# Substitutions in a minibinder against a HIT family protein

The target is a HIT family protein from Bacillales.

Target sequence: MECLGCRIANGIESNVKVVYENEFITCVLDIAPFNEGHILILPKKHYLDLEEIDSETSYAIMDGSKRLSVVLRTLFEPDGISICQNGGKFNDLTHYHMHLIPRYEGDGFAWSEPLHPHGAENFLSETQAKFLDVLKGK

Starting binder: RTLAELVREAFRENPPDPERGPEEPIRALRRLAAENGISYQTFAVLRRVGRMLLREPEGREAAVELLASVDPEAAEVLRELLAQ

A model of the two together, with the target as the first chain:
């Protein structure tokens, strides 16, 4: 099995700290965490992007994130929890995973501003129309 | 496939942007590593290497030394490619 994410999710990879697991997902500590308690939620099946994931696994991912959020609040009393995922070329693991990150004011985890002006805030109605047209044809 | 070969492939197929530096080849390297049997611990080192490389120029030497702690050959290849 060449996929690191599959090895992590299915108990094959050594030096993995599993904190929660069920039939559909494995939840592990990020070994290079942004803050203590940083969790990765991985499906046991090999999925790349969100839209590929079956309904049962999608439910398990969201349910697991809710359960672990309660645990994170209990253990670390964070100022908040950031939940994120990267797709496509920005998914460095090449296996779907959701991050749960305990956050604290001043911890340096912040959104970057766009490098180039795009002006999209000035044509939201046109953007909306594009979404509605595609979704209508479905 | 060795990590050193993956470093060469990543930089060959994703040349650094003159203005943005090596962000693209380093991201490609992590994807190649994730697909080519590299351990989770080595993968985590590659994430830290990437963070250090975004720090010009102090990050470059630190990144090469950190990679060398797990793979000296790959570190030498990285040093060579960053010097270009």
């Amino acid at each position: 099995m060449e996929c690191l994410g599959c090895r992590i999710a299915n108990g094959i990879e050594s030096n993995v700290k599993v904190v929660y697991e069920n039939e559909f997902i494995t939840c592990v500590l990020d070994i290079a965490p942004f803050n203590e308690g940083h969790i990765l939620i991985l499906p046991k099946k090999h999925y790349l992007d969100l839209e590929e994931i079956d309904s049962e696994t999608s439910y398990a991912i969201m349910d697991g994130s809710k359960r672990l959020s309660v645990v994170l609040r209990t253990l670390f009393e964070p100022d908040g929890i950031s939940i994120c995922q990267n797709g496509g070329k920005f998914n460095d693991l090449t296996h779907y995973h959701m991050h749960l990150i305990p956050r604290y004011e001043g911890d340096g985890f912040a959104w970057s501003e766009p490098l180039h002006p795009h002006g999209a805030e000035n044509f939201l109605s046109e953007t909306q129309a594009k979404f509605l047209d595609v979704l209508k044809g479905k | 496939r060795t990590l050193a070969e993956l470093v060469r492939e990543a930089f060959r197929e994703n040349p650094p942007d003159p203005e943005r530096g090596p962000e693209e080849p380093i991201r490609a390297l992590r994807r190649l590593a994730a697909e080519n049997g590299i351990s989770y611990q080595t993968f985590a080192v590659l994430r830290r290497v990437g963070r250090m490389l975004l720090r010009e120029p102090e990050g470059r030497e630190a990144a090469v030394e950190l990679l060398a702690s797990v793979d000296p050959e790959a570190a030498e290849v990285l040093r060579e490619l960053l010097a270009q």

All structures and effects on binding described here are computed, not measured.

## R31L+S39H+R51K

The first mutant is R31L+S39H+R51K, and its predicted binding worsens sharply, so the starting design remains the running best. In the binder's second helix, R31 lies against target K89, D92 and T94 and hydrogen-bonds to the K89 backbone, which leucine's side chain cannot do. The mutant has no reliable placement. Binder S39 and R51 only graze the target, making R31L the likeliest cause, though unproven.

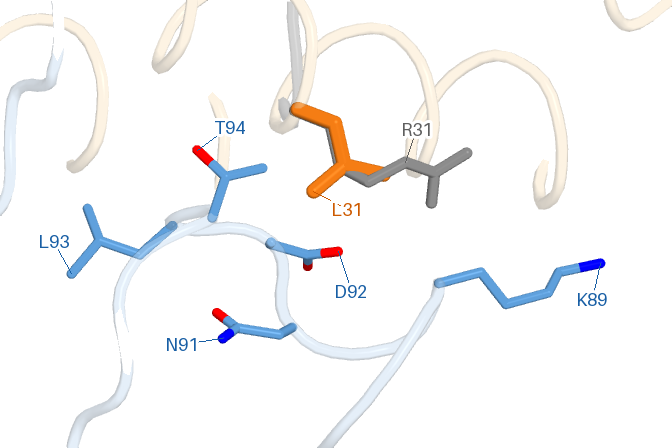
R31L overlaid on the earlier pose near target K89, D92 and T94, with the old side chain gray, the new orange and target residues blue. These views use one predicted model apiece and draw its polar contacts as dashes; the text goes by what most predictions agree on, which may be fewer bonds.

## E24D+R30K

Our model suggests that E24D+R30K leaves recognition of the target about the same, and the pair is not kept. The shorter aspartate loses binder E24's salt bridge to target K89, while lysine preserves the bridge from position 30 to target D92. Binder R31 shifts its backbone partners from target K89 to G88 and N91. The K89 salt bridge thus seems dispensable here.

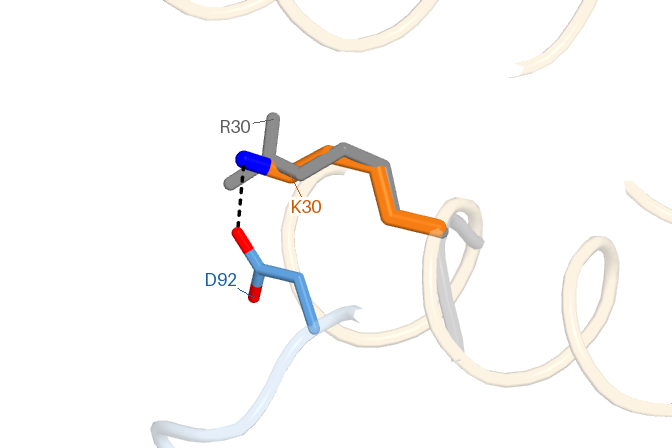
R30K beside target D92.

## R27K+S39V+F43Y

The R27K+S39V+F43Y mutant looks, computationally, like a far worse binder than the running best. Originally, binder R27 rests on target F90, and F43, in the binder's third helix, meets target L4, D92 and L93. No convincing complex emerges for the mutant. Tyrosine's hydroxyl may be hard to accommodate beside two leucines, but the other substitutions could contribute.

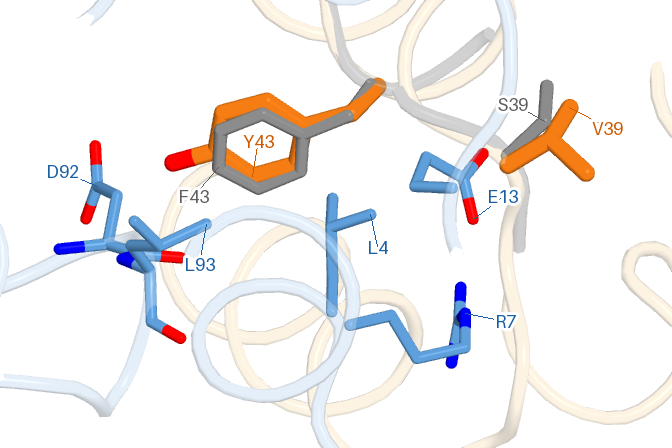
F43Y and S39V near target L4, R7, E13, D92 and L93.

## A34H+E35N

In silico, A34H+E35N should greatly lower affinity for the target. Binder A34 touches target L93 and forms a backbone-to-backbone hydrogen bond with target L4, while binder E35 leans on target T94. The mutant cannot be placed with confidence. Where backbones approach so closely, a histidine ring may not fit.

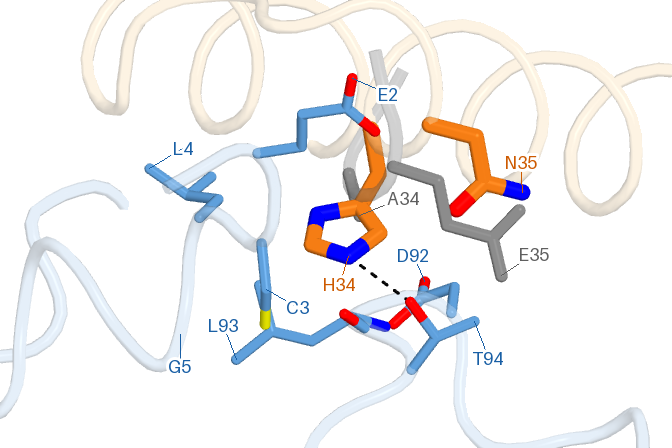
A34H+E35N near target L4, L93 and T94.

## A34T+R51Q

Compared with the running best, A34T+R51Q is predicted to bind worse. Threonine keeps alanine's contacts and adds hydrogen bonds to target T94 and the L93 backbone. However, binder E35 loses its packing against T94, and position 51 loses its faint contact with target A32 and F34. New hydrogen bonds need not pay, since polar groups give up water to form them.

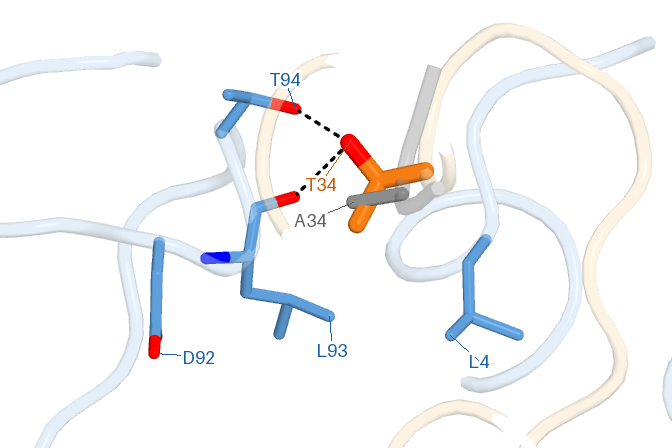
A34T beside target L4, L93 and T94.

## Y40V+A44V

The binder with Y40V+A44V is expected to underperform the running best. Y40, in the binder's third helix, nestles among target L4, I8, E13, V16 and I31 and hydrogen-bonds to the L29 and I31 backbones. Valine loses those bonds and reaches only E13 and I31. Binder position 44 still meets I31, so losing the tyrosine probably matters more.

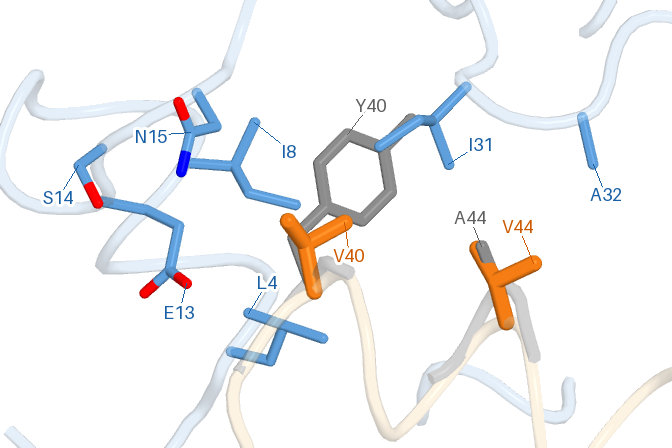
Y40V+A44V among target L4, I8, E13 and I31.

## R27K+R31H

Next comes R27K+R31H, for which predicted binding worsens. Histidine retains the packing against target K89, D92 and T94 and bonds to the K89 and N91 backbones. Lysine, however, only brushes target F90. Arginine's flat, charged end may suit that aromatic ring better, although reduced charge at binder position 31 could also matter.

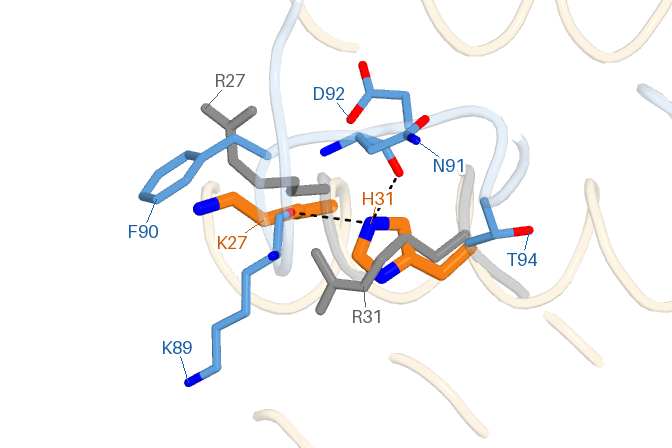
R27K+R31H near target K89, F90, N91, D92 and T94.

## Q41I+L54V

Our model suggests that Q41I+L54V enhances recognition of the target, and it becomes the running best. In the third helix, isoleucine gives up glutamine's hydrogen bond to target N15 and its contact with target I31, but still packs against N15. In the preceding binder loop, G37 gains a backbone hydrogen bond with target E2, and I38 settles against target L4. That adjustment may help, though credit cannot be divided between Q41I and L54V, which lies outside the interface.

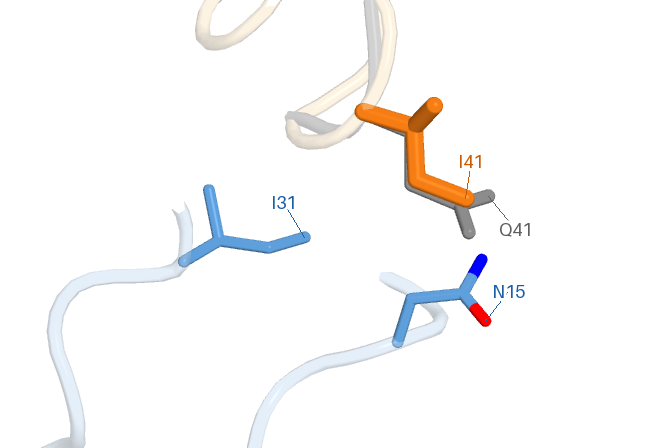
Q41I beside target N15 and I31.

## F43V+R47G

As modelled, F43V+R47G looks like a much poorer binder than the running best. It removes both the ring lying against target L4, D92 and L93 and the arginine paired with target D30, and no dependable pose remains. Either loss could be responsible, and glycine may also loosen the third helix.

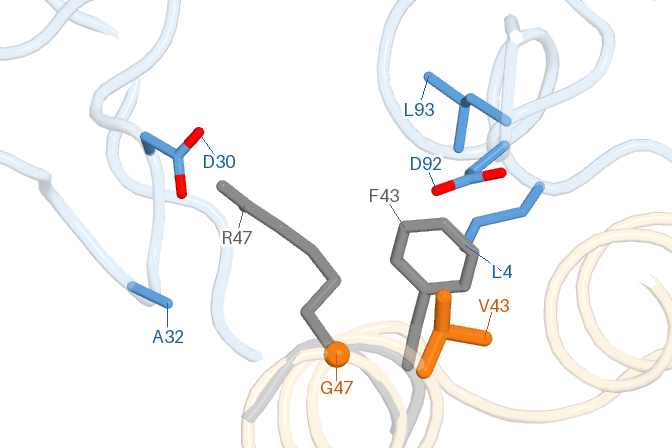
F43V+R47G near target L4, D30, D92 and L93.

## R30Y+Y40F

In silico, R30Y+Y40F should lower affinity. Tyrosine at binder position 30 still touches target D92 but cannot form the salt bridge. Phenylalanine at 40 keeps most of the ring's packing but lacks the hydroxyl that bonds to the target's L29 and I31 backbones. Binder R47 also loses its bridge to target D30, so several polar losses may share the blame.

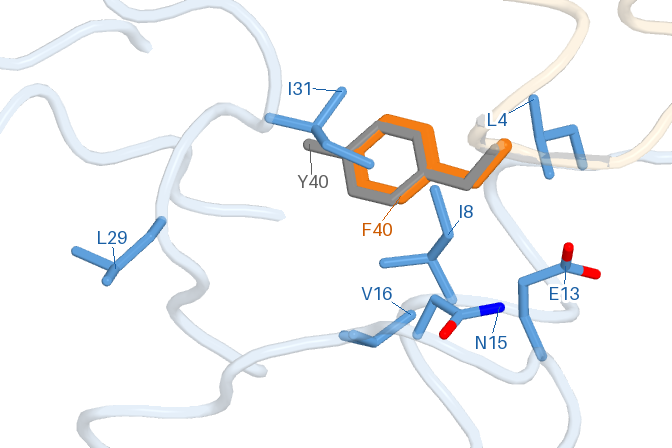
Y40F among target L4, I8, V16, L29 and I31.

## Y40A+I41R

Set against the running best, Y40A+I41R has weaker computed binding. Of binder Y40's partners, alanine retains only target E13. Arginine at 41 loses the packing against target N15 and finds no lasting replacement. Emptying the tyrosine's largely hydrophobic pocket plausibly explains much of the decline.

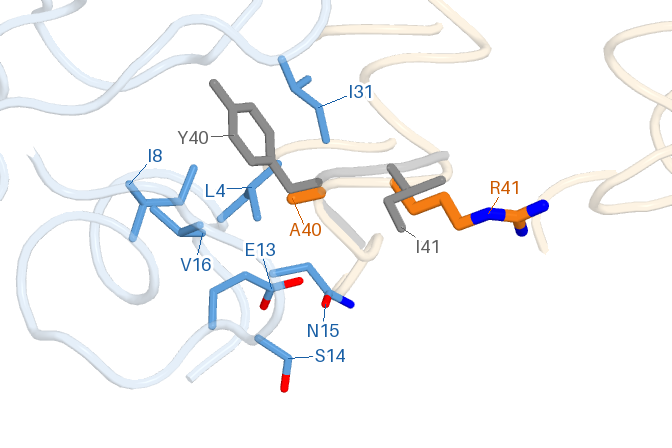
Y40A+I41R near target L4, I8, E13, N15 and I31.

## Y40A+F43P+L81I

The binder with Y40A+F43P+L81I is predicted to fall far short of the running best. Both aromatic side chains that meet target L4 disappear, and proline, lacking a backbone NH, may distort the third helix. The mutant's placement is uncertain. Binder L81, in the fifth helix, has no stable target contact and is a less likely cause.

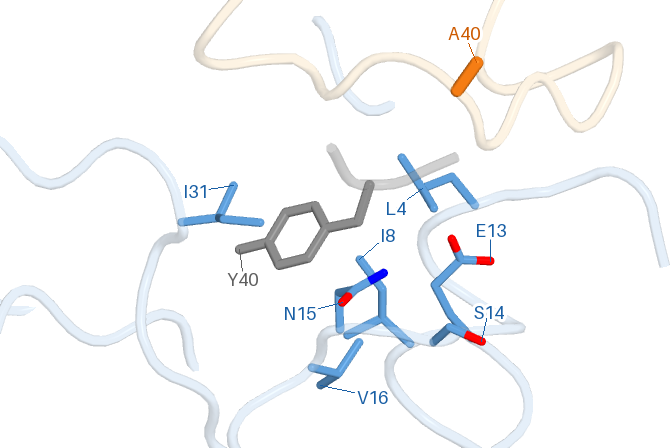
Y40A overlaid on the earlier pose near target L4, I8, E13, V16 and I31.

## R31N+E35Y+G37E

With R31N+E35Y+G37E, modelled binding worsens greatly. No trustworthy complex is available to explain why. Asparagine may be too short to replace binder R31 along target K89, D92 and T94, and tyrosine may crowd T94. Glutamate at 37 could strain the binder loop or repel target E2, glycine's backbone partner.

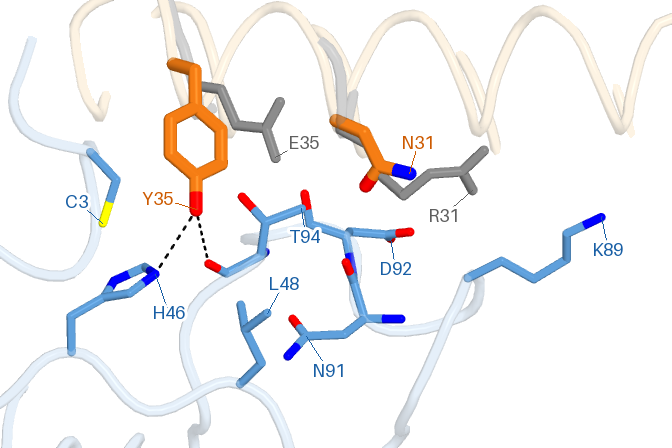
R31N and E35Y near target K89, N91, D92 and T94.

## I38V+A44G+G59A

Our model suggests that I38V+A44G+G59A improves recognition, and all three substitutions join the running best. Valine keeps the loop's backbone hydrogen bond to target R7 but loses packing against target L4. Binder position 44 only skims target I31 and A32 before and after, and 59 stays off the interface.

Elsewhere, binder R31 trades its bond to the target's K89 backbone for bonds to G88 and N91, binder R47 gains contact with target A32, and binder G37 loses its bond to target E2. Smaller side chains may let the binder settle differently, but no single cause is isolated.

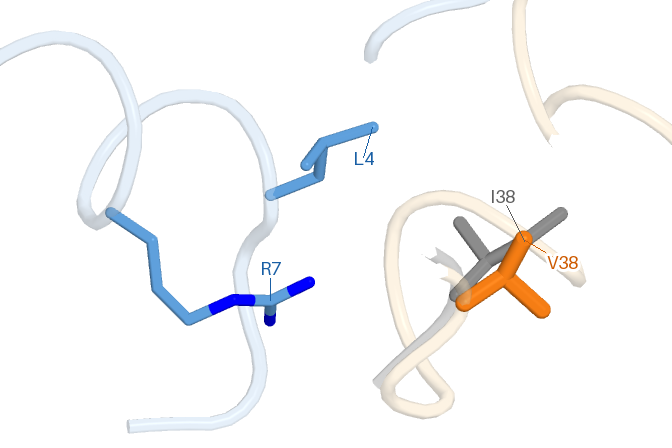
I38V beside target L4 and R7.

## G37L+Y40R

In the prediction, G37L+Y40R looks like a far weaker binder than the running best. Arginine brings a charge to the position facing target L4, I8, V16 and I31, while leucine restricts the binder loop near target E2 and R7. Both could be disruptive, though without a credible pose this remains inference.

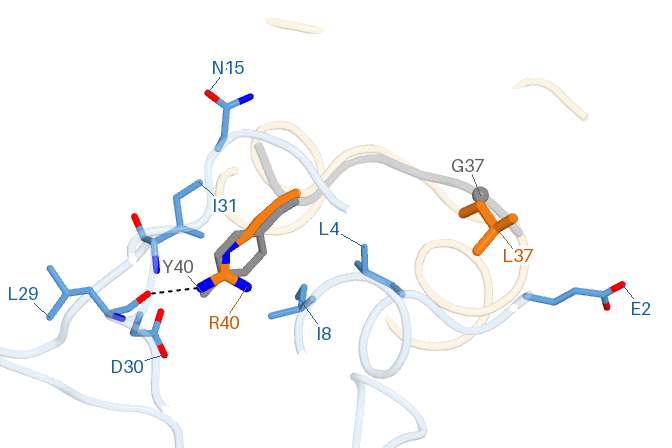
G37L+Y40R near target E2, L4, I8, L29 and I31.

## V38L+S39L

In silico, V38L+S39L should reduce affinity substantially. Yet binder position 38 keeps its backbone bond to target R7, and 39 still only grazes target L4 and E13. Binder I41 loses its packing against target N15, while binder R47 gains a bond to the target's A32 backbone. These modest shifts do not explain so large a drop.

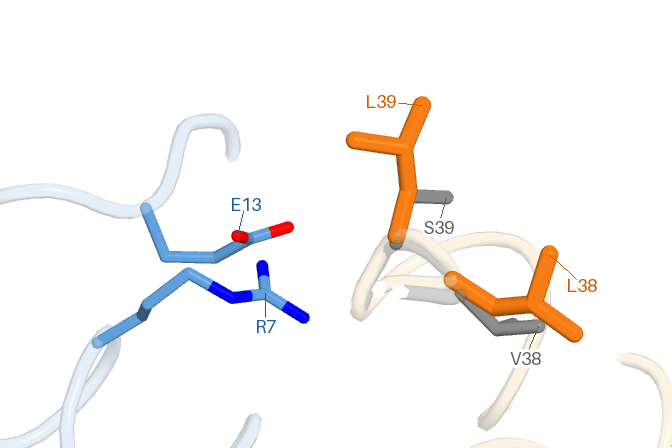
V38L+S39L beside target R7 and E13.

## I26M+I41V

Weighed against the running best, I26M+I41V has better predicted binding, and both substitutions are carried forward. Valine touches target N15 and I31, as isoleucine does in the preceding design. Position 26, in the binder's second helix, makes no persistent target contact with either side chain. The contacts leave the gain unexplained.

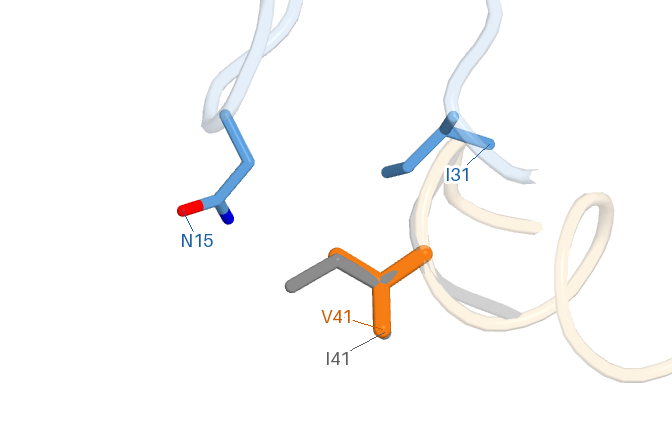
I41V beside target N15 and I31.

## Y40F+G44A

The binder with Y40F+G44A is computed to underperform the running best. Phenylalanine preserves all of tyrosine's packing but loses the hydrogen bonds to the target's L29 and I31 backbones. Alanine gains packing against I31, while binder R47 and R51 lose interactions with target A32, and binder R20 with target L115. Both mutants containing Y40F fare worse, suggesting that the hydroxyl matters, although neither tests it alone.

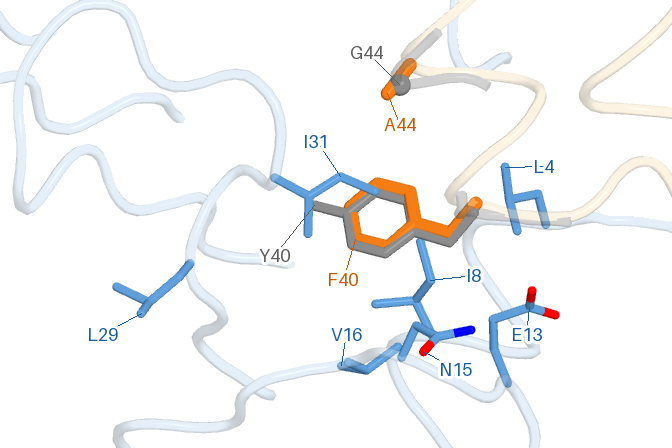
Y40F+G44A among target L4, I8, V16, L29 and I31.

## The final design

The overall best carries I26M+I38V+Q41V+A44G+L54V+G59A relative to the start. It is predicted to bind far better than the starting design, with a confidently modelled interface.

Final binder: RTLAELVREAFRENPPDPERGPEEPMRALRRLAAENGVSYVTFGVLRRVGRMLVREPEAREAAVELLASVDPEAAEVLRELLAQ

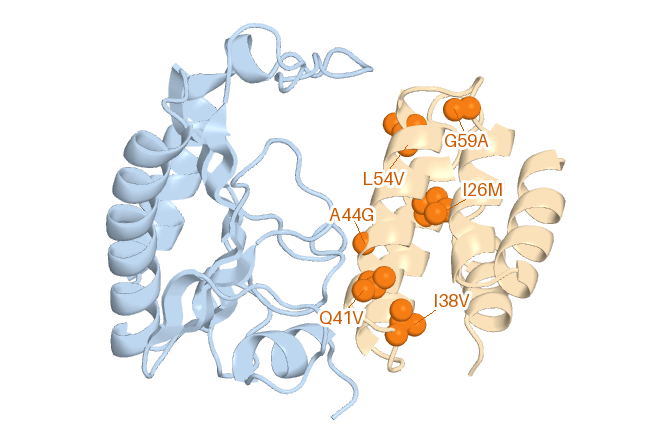
The final complex, with the target pale blue, the binder pale orange and side chains that differ from the start as orange spheres.

## What this target wants from a binder

The predictions favor an aromatic center on the binder's third helix. Tyrosine at 40 offers a ring to target L4, I8, V16 and I31 and a hydroxyl to the L29 and I31 backbones, while phenylalanine at 43 covers target L4 and L93.

Around this center, they favor positive side chains: binder R27 against target F90, R31 along the target loop from G88 to T94, arginine or lysine at 30 opposite target D92, and binder R47 opposite target D30. Compact residues appear to suit the nearby binder positions: alanine at 34, glycine at 37 and 44, serine at 39, and valine at 38 and 41.

The predictions argue against replacing binder Y40, F43 or R31, or adding bulk at 34, 37 or 39. Because every mutant combines substitutions, these preferences are inferences. Every predicted gain, however, keeps the aromatic and charged anchors while adjusting their neighbors and residues outside the interface.